A nanobody against an archaeal DUF2769 domain-containing protein

The target was a DUF2769 domain-containing protein from Archaea, or possibly one domain of it. Its binding site combined short helices and loops.

Target sequence: MNKGLESKVPFIVENITRCMCPGCPVQTGSQCVNEKLGKLDEVMKNVSEGKAPKPEDVPGVYCSSGIAMCSDLDPSQVCICGSCAVWRDHNLVNGKPVYYFCQNGKAQ

Starting nanobody: QVQLVESGGGLVQAGGTLKLSCAASGSISGIVEMAWYRQAPGKQRELVASIIGFGGTEYADSVKGRFTISKDNAENTLYLRMNSLKPEDTAVYYCKAAKPKGPDLEDYWGQGTQVTVSS

Predicted complex (target, then binder):
């Protein structure tokens, strides 16, 4: 039974704005991520109007959207999801995967 | 490795407005949180406001509706606009930045800027 369980973390403005992935060591060396971060001010201008940006434009909230589209992340670096309010608020310590959503997929 | 320099403090009448700035420099890549704390004489340092991630904010109950935290990513500068100031807001205000250190966060602090609100 999959009713109400397909996405444990909603892809909504509240979760997007609190995500710590922009500073995560897994991402900070990625040119792909850095290019997305360079456009982020423009992407986030519409957030105050209640519009969620597209997942492909946000280098984060992988616990909601799934595996990162950028292919040059460094998963040998330490994941900081355990320090994230979104992770804590959705009890992701008890889900699957627990960490490295950018590599392992969305929280279930 | 992160240097934080606060400015904008001073003496202001009750009901007045002040804007604090905190310029971040050095190894600033990877900062995941910036915040303002304050400490009045004889009291513990307390969180005033923080900004994390893609811009999520939190405020102490005592300042909600009066203070606004913001960050200029191009300038790497954190701001605190303080409206409707009260004598109880008198304190040294400190800027904090947090970066990953292993699975945890490491905090960096500025030197502080004095805010004095006279009745």
């Amino acid at each position: 039974m999959n009713k109400g369980l397909e996405s444990k973390v909603p892809f909504i403005v509240e979760n997007i704005t609190r995500c710590m992935c922009p500073g995560c060591p897994v991402q900070t060396g990625s040119q792909c991520v850095n290019e997305k971060l360079g456009k982020l001010d423009e992407v986030m201008k519409n957030v105050s109007e209640g519009k969620a940006p597209k997942p492909e434009d946000v280098p984060g909230v992988y616990c909601s959207s799934g595996i990162a589209m950028c292919s040059d992340l460094d998963p040998s670096q330490v994941c900081i999801c355990g320090s994230c309010a979104v992770w804590r608020d959705h009890n992701l310590v008890n889900g699957k995967p627990v960490y490295y959503f950018c590599q392992n997929g969305k929280a279930q | 490795q992160v240097q934080l320099v606060e400015s904008g403090g001073g003496l202001v009448q009750a009901g007045g407005t002040l804007k604090l700035s905190c310029a971040a420099s050095g190894s600033i890549s990877g900062i995941v949180e910036m915040a303002w704390y304050r400490q009045a004489p004889g009291k513990q340092r307390e969180l005033v406001a923080s900004i994390i991630g893609f811009g999520g904010t939190e405020y102490a109950d005592s300042v909600k509706g009066r203070f606004t935290i913001s960050k200029d990513n191009a300038e790497n500068t954190l701001y605190l606009r303080m409206n409707s100031l009260k004598p109880e807001d008198t304190a040294v205000y400190y800027c904090k930045a947090a970066k990953p250190k292993g699975p945890d966060l490491e905090d960096y602090w500025g030197q502080g800027t004095q805010v004095t609100v006279s009745s």

Both chains are numbered sequentially, without an antibody numbering scheme. Initially, the nanobody's CDR2 loop lay against target residues around Thr17, Pro22 and Leu40, CDR1 met Met20 and Gly23, and CDR3 covered Pro25, Val78, Ile80 and Ser83. All structures and binding effects described here were computed, not measured.

Trial 1. Gly55→Lys altered a CDR2 residue whose backbone hydrogen-bonded to that of target Thr17. The mutation was predicted to weaken binding and was not kept. No reliable binding arrangement emerged, so the cause was uncertain, although the loop may need glycine's conformational freedom.

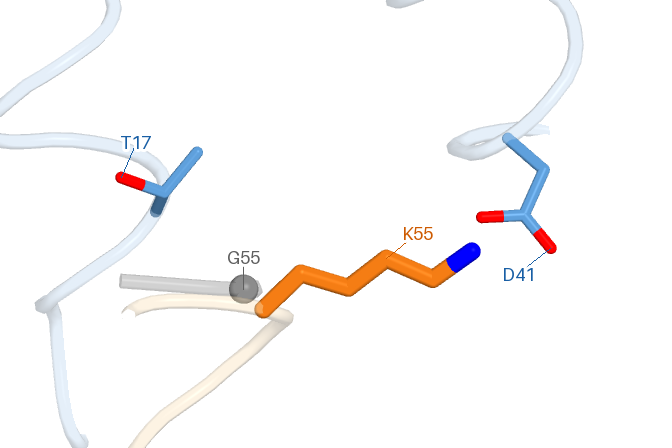
Gly55→Lys near target Thr17 and Asp41, with the old side chain gray, the new one orange and target residues blue. Throughout, dashed lines are the polar contacts of just the one model drawn; only those that persist from model to model count as bonds in the text.

Trial 2. In CDR1, Val32→Asn replaced a side chain that rested on target Met20 and Gly23. This was expected to hurt binding, and valine stayed. The nanobody could not be placed with confidence; a polar amide was plausibly a poor partner for this nonpolar patch.

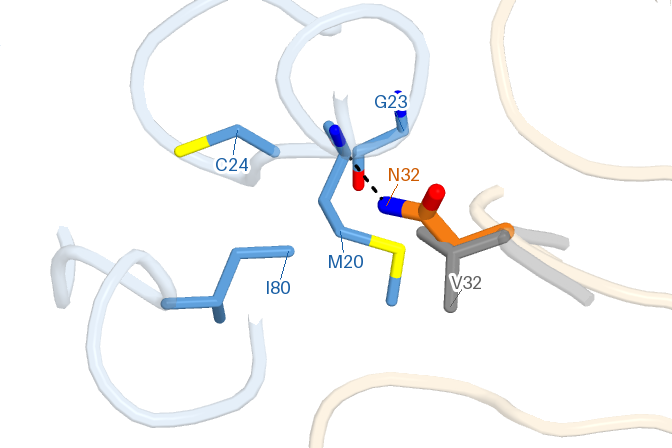
Val32→Asn with target Met20, Gly23, Cys24 and Ile80.

Trial 3. Ser29→Arg changed a CDR1 residue with no consistent target contact. It was predicted to strengthen binding greatly and became the running best. Arginine hydrogen-bonded to target Asn34 and the Pro22 backbone and lay against Thr28, while nanobody Leu105 gained contact with target Met20. A long side chain tipped with hydrogen-bond donors probably reached partners that serine could not.

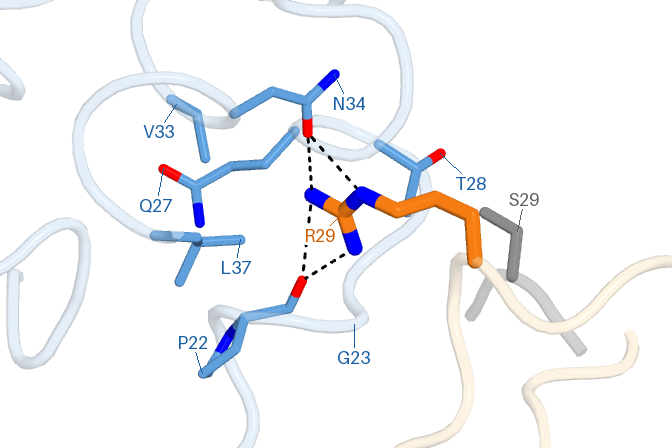
Ser29→Arg with target Pro22, Thr28 and Asn34.

Trial 4. Phe54→Ile concerned a CDR2 residue that filled a largely hydrophobic pocket of target Ile16, Thr17, Cys19, Pro22, Leu40, Val58, Pro59 and Gly60. The prediction was strongly deleterious, and phenylalanine was retained. Isoleucine kept the backbone hydrogen bond to Thr17 but, within the target, touched only Ile16, Thr17, Leu40 and, newly, Met44. Its short, β-branched side chain apparently left much of the pocket empty.

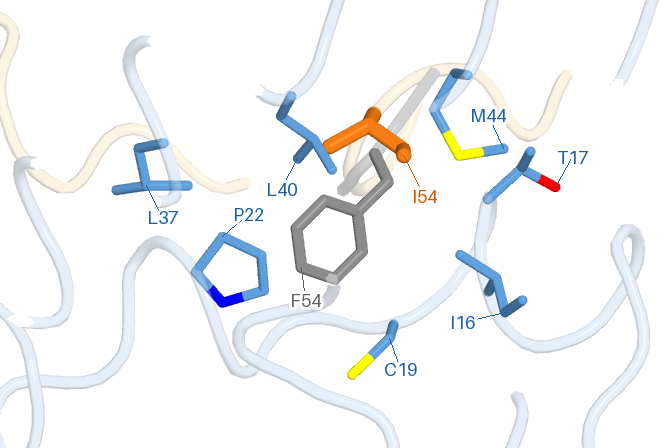
Phe54→Ile with target Ile16, Thr17, Cys19, Pro22, Leu40 and Met44.

Trial 5. Arg29→Gln exchanged the CDR1 side chain that engaged target Pro22, Thr28 and Asn34. Binding was predicted to weaken, so arginine remained. Glutamine formed no lasting target contact. Although it can donate hydrogen bonds, it was probably too short to bridge these partners.

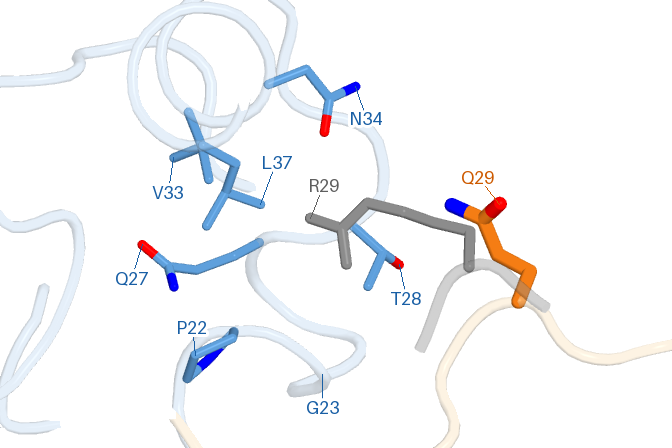
Arg29→Gln with target Pro22, Thr28 and Asn34.

Trial 6. Gly102→Thr added a side chain in CDR3 where glycine only grazed target Val78 and Ile80. It was expected to hurt binding severely and was discarded. The modelled complex had no dependable arrangement. The loop may require a backbone shape, or a close approach, available only to glycine.

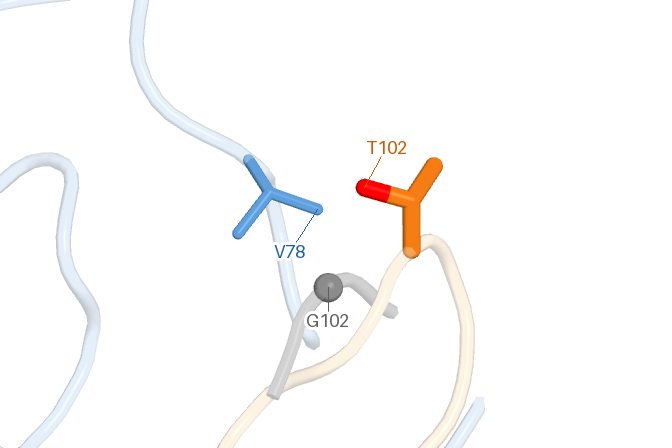
Gly102→Thr with target Val78.

Trial 7. Next along CDR3, Pro103→Tyr replaced a residue that touched target Val78 and made a backbone hydrogen bond to Ser83. The mutation was predicted to be roughly neutral, and the running best was unchanged. Tyrosine maintained the Val78 contact without the hydrogen bond, suggesting that this bond was dispensable or that the ring compensated.

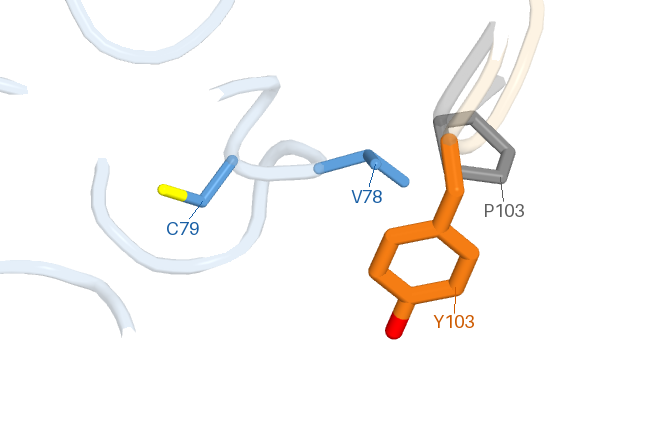
Pro103→Tyr with target Val78 and Cys79.

Trial 8. Arg29→His put an imidazole ring in place of the CDR1 group that bonded to target Pro22 and Asn34 and lay on Thr28. A large loss of binding was predicted, and the mutation was dropped. Only the Thr28 contact survived. Histidine, like glutamine, seemed to lack the necessary reach, though the contacts did not explain why it fared worse.

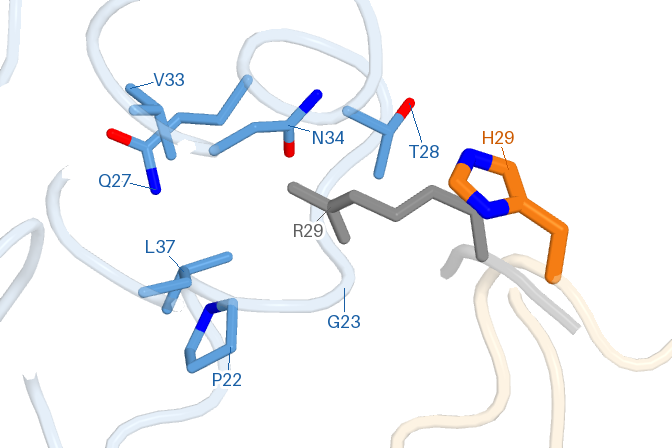
Arg29→His with target Pro22, Thr28 and Asn34.

Trial 9. Gly53→Asn enlarged a CDR2 residue that lightly brushed target Thr17, Cys19 and Pro22. It was predicted to be deleterious and was not adopted. Asparagine settled against target Pro22, and nanobody Ile52 traded contact with target Met20 for Thr17. Nanobody Phe54 lost its backbone hydrogen bond to target Thr17, suggesting that the added bulk displaced the loop.

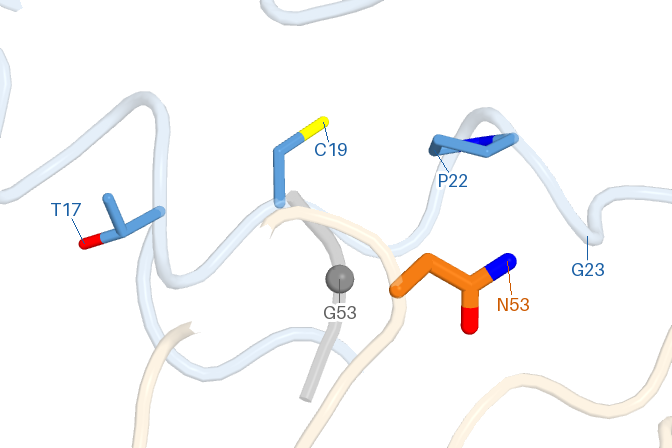
Gly53→Asn with target Thr17, Cys19, Pro22 and Gly23.

Trial 10. Gly56→Ala added a methyl group to a CDR2 residue that shared a backbone hydrogen bond with target Thr17. This was expected to help binding and joined Arg29 in the running best. Alanine preserved the bond and nestled against target Thr17 and Arg18, although nanobody Ile52 and Leu105 lost contact with target Met20. The methyl group probably filled a small gap and may have stiffened the loop.

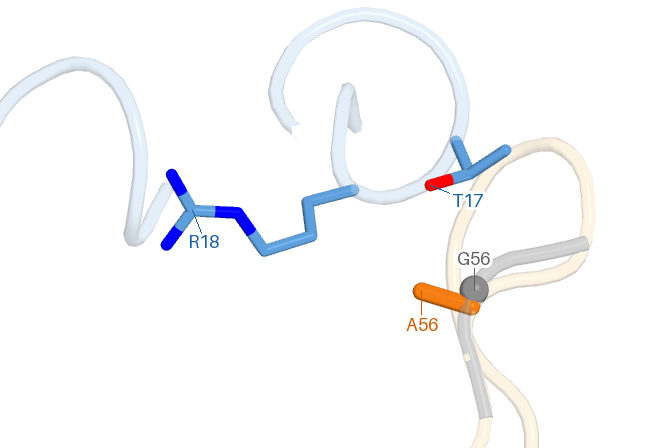
Gly56→Ala with target Thr17 and Arg18.

Trial 11. Pro103→Leu removed the CDR3 proline that contacted target Val78 and Ser83. Weaker binding was predicted, and proline stayed. Leucine kept only the Val78 contact, as tyrosine had, so the missing Ser83 bond alone could not explain the outcome. Elsewhere, nanobody Arg29 switched its backbone partner from target Pro22 to Thr28, and Ile52 left target Arg18. Nanobody Asn73 bonded to target Asp41, but nanobody Asp72 also approached that like charge. This wider shift may have been responsible.

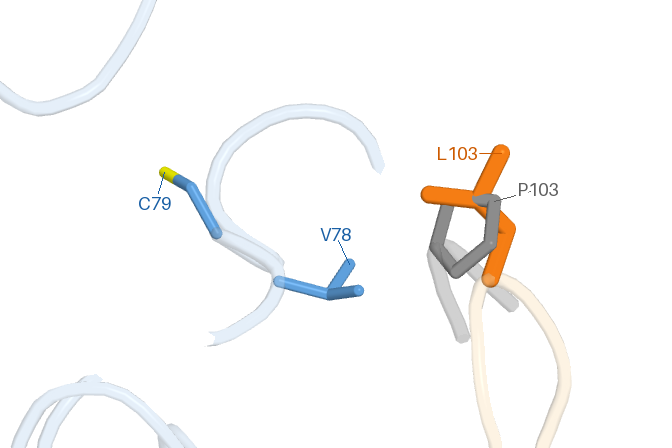
Pro103→Leu with target Val78 and Cys79.

Trial 12. Gly102→Ala placed a methyl group on the CDR3 residue that skimmed target Val78 and Ile80. It was predicted to weaken binding sharply and was rejected. Alanine scarcely met Val78. Nanobody Pro103 lost target Val78 and Ser83, and Ile52 lost target Arg18, although framework Asn73 bonded to target Asp41. Even a minimal side chain appeared to disturb the loop's seating.

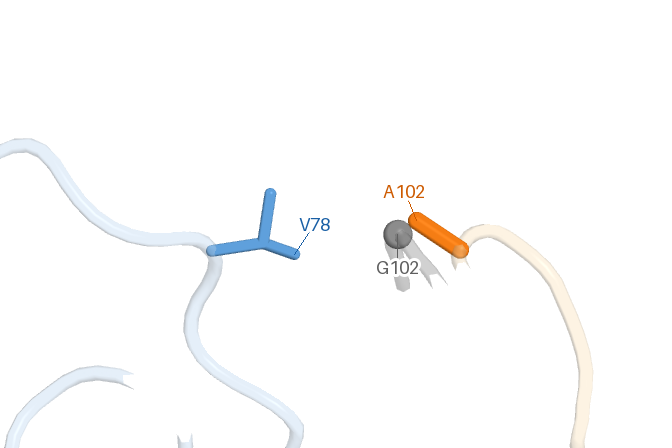
Gly102→Ala with target Val78.

Trial 13. Phe54→Met substituted a flexible chain for the CDR2 ring in the target pocket running from Ile16 and Leu40 to Val58, Pro59 and Gly60. The mutation was predicted to be beneficial and entered the running best alongside Arg29 and Ala56. Methionine retained target Ile16, Thr17, Cys19, Pro22, Leu40 and Val58, as well as the Thr17 backbone bond, but gave up Pro59 and Gly60. Contacts alone did not explain the gain; an unbranched chain may have filled the pocket with less strain.

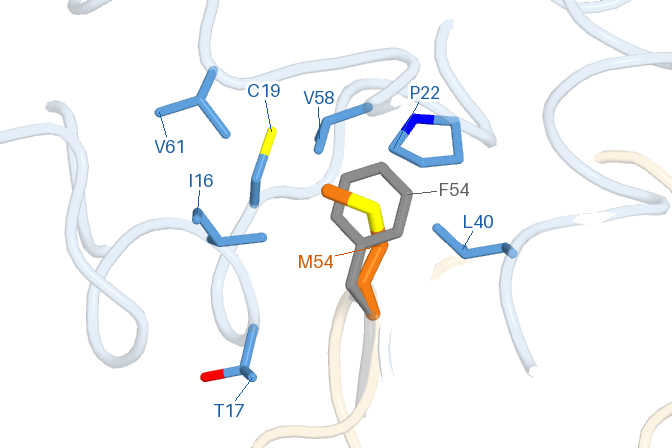
Phe54→Met with target Ile16, Thr17, Cys19, Pro22, Leu40 and Val58.

Trial 14. Gly55→Asn introduced an amide at a CDR2 position bonded through its backbone to target Thr17. It was expected to hurt binding, and glycine was kept. Asparagine held the bond and touched target Thr17 and Met44. Nanobody Met54 gained target Met44, Pro59 and a backbone bond to Cys19, whereas Ile52 lost target Arg18. The added contacts may have come at the cost of a less favorable loop shape.

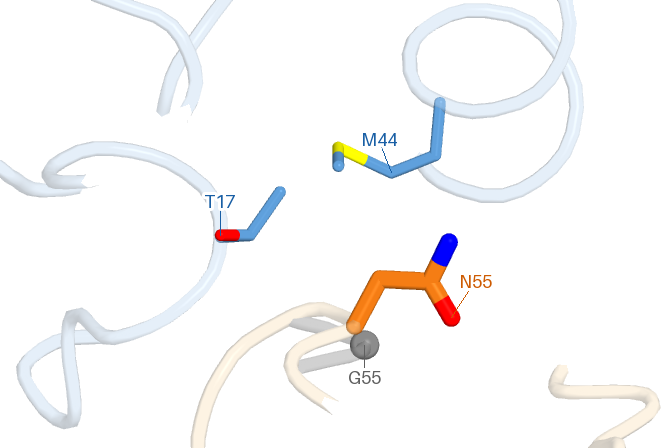
Gly55→Asn with target Thr17 and Met44.

Trial 15. Gly102→Val brought a branched, nonpolar group to the CDR3 position that had faint contact with target Val78 and Ile80. The predicted effect was highly deleterious, leaving the running best intact. Valine pressed on target Val78, but nanobody Pro103 lost that contact and Ile52 lost target Arg18. Nanobody Arg29 exchanged its bond to target Pro22 for bonds to the Gln27 and Thr28 backbones and contact with Leu37. As with threonine and alanine, a side chain here probably unsettled the fit.

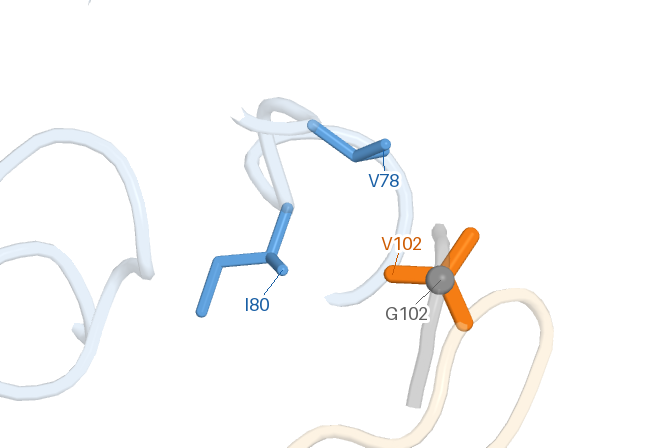
Gly102→Val with target Val78 and Ile80.

Trial 16. Gly55→Gln placed a longer amide on the CDR2 residue paired with the target Thr17 backbone. Binding was predicted to weaken, and the mutation was set aside. The contacts mirrored those with asparagine, including the gains at nanobody Met54 and the separation of Ile52 from target Arg18. Together with the lysine result, this suggested that glycine's backbone freedom outweighed extra contact.

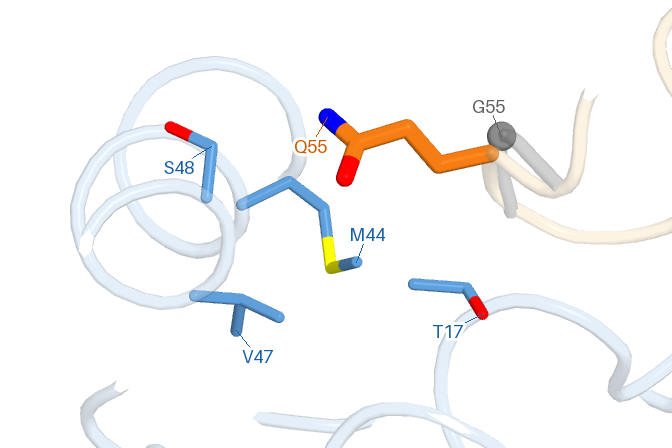
Gly55→Gln with target Thr17 and Met44.

Trial 17. Met54→Leu replaced the CDR2 side chain lodged among target Ile16, Thr17, Cys19, Pro22, Leu40 and Val58. It was predicted to be deleterious, so methionine remained. Leucine kept the Thr17 backbone bond but lost target Cys19 and Val58. Both had been reached by phenylalanine and methionine and missed by isoleucine, which implied that the pocket rewarded length as well as hydrophobicity.

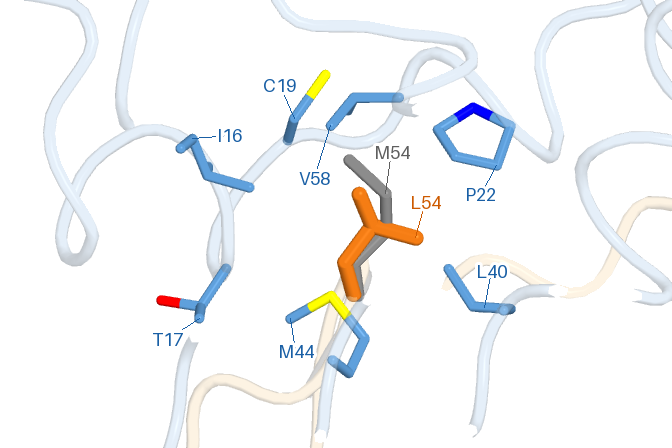
Met54→Leu with target Ile16, Cys19, Pro22, Leu40 and Val58.

The best design overall carried Ser29→Arg, Phe54→Met and Gly56→Ala. It was predicted to bind far more strongly than the starting nanobody, and its interface was modelled with confidence.

Final nanobody: QVQLVESGGGLVQAGGTLKLSCAASGSIRGIVEMAWYRQAPGKQRELVASIIGMGATEYADSVKGRFTISKDNAENTLYLRMNSLKPEDTAVYYCKAAKPKGPDLEDYWGQGTQVTVSS

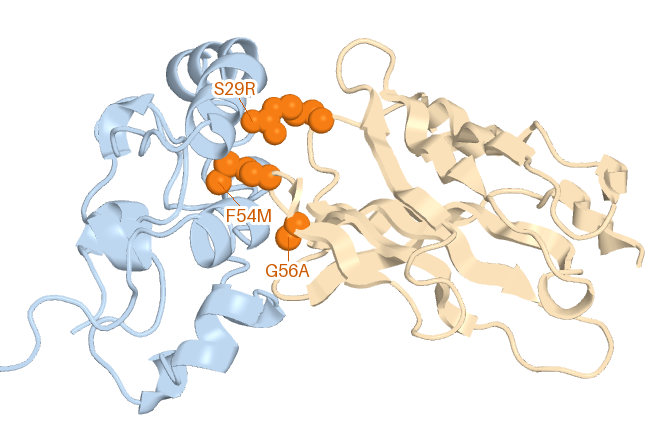
The final complex, with the target pale blue, the nanobody pale orange and side chains that differ from the start as orange spheres.

Against this target, the predictions favored a long hydrophobic side chain at nanobody position 54, best of all methionine, reaching target Cys19 and Val58. They also favored backbone hydrogen bonds from positions 54 to 56 to target Thr17, with a small alanine at 56. At position 29, arginine was preferred, bridging target Asn34 and the Pro22 backbone, and at 32, nonpolar valine against target Met20 and Gly23.

The final model was further supported by nanobody Ile52 on target Arg18, framework Asn73 bonded to target Asp41, and CDR3 Pro100, Pro103 and Leu105 across target Met20, Pro25, Val78, Ile80 and Ser83. Of these, only position 103 was varied, and it tolerated tyrosine but not leucine.

The predictions disfavored shorter residues at nanobody position 29, branched aliphatic residues at 54, asparagine at 32, and every tested replacement of Gly53, Gly55 and especially Gly102, even those that added contacts.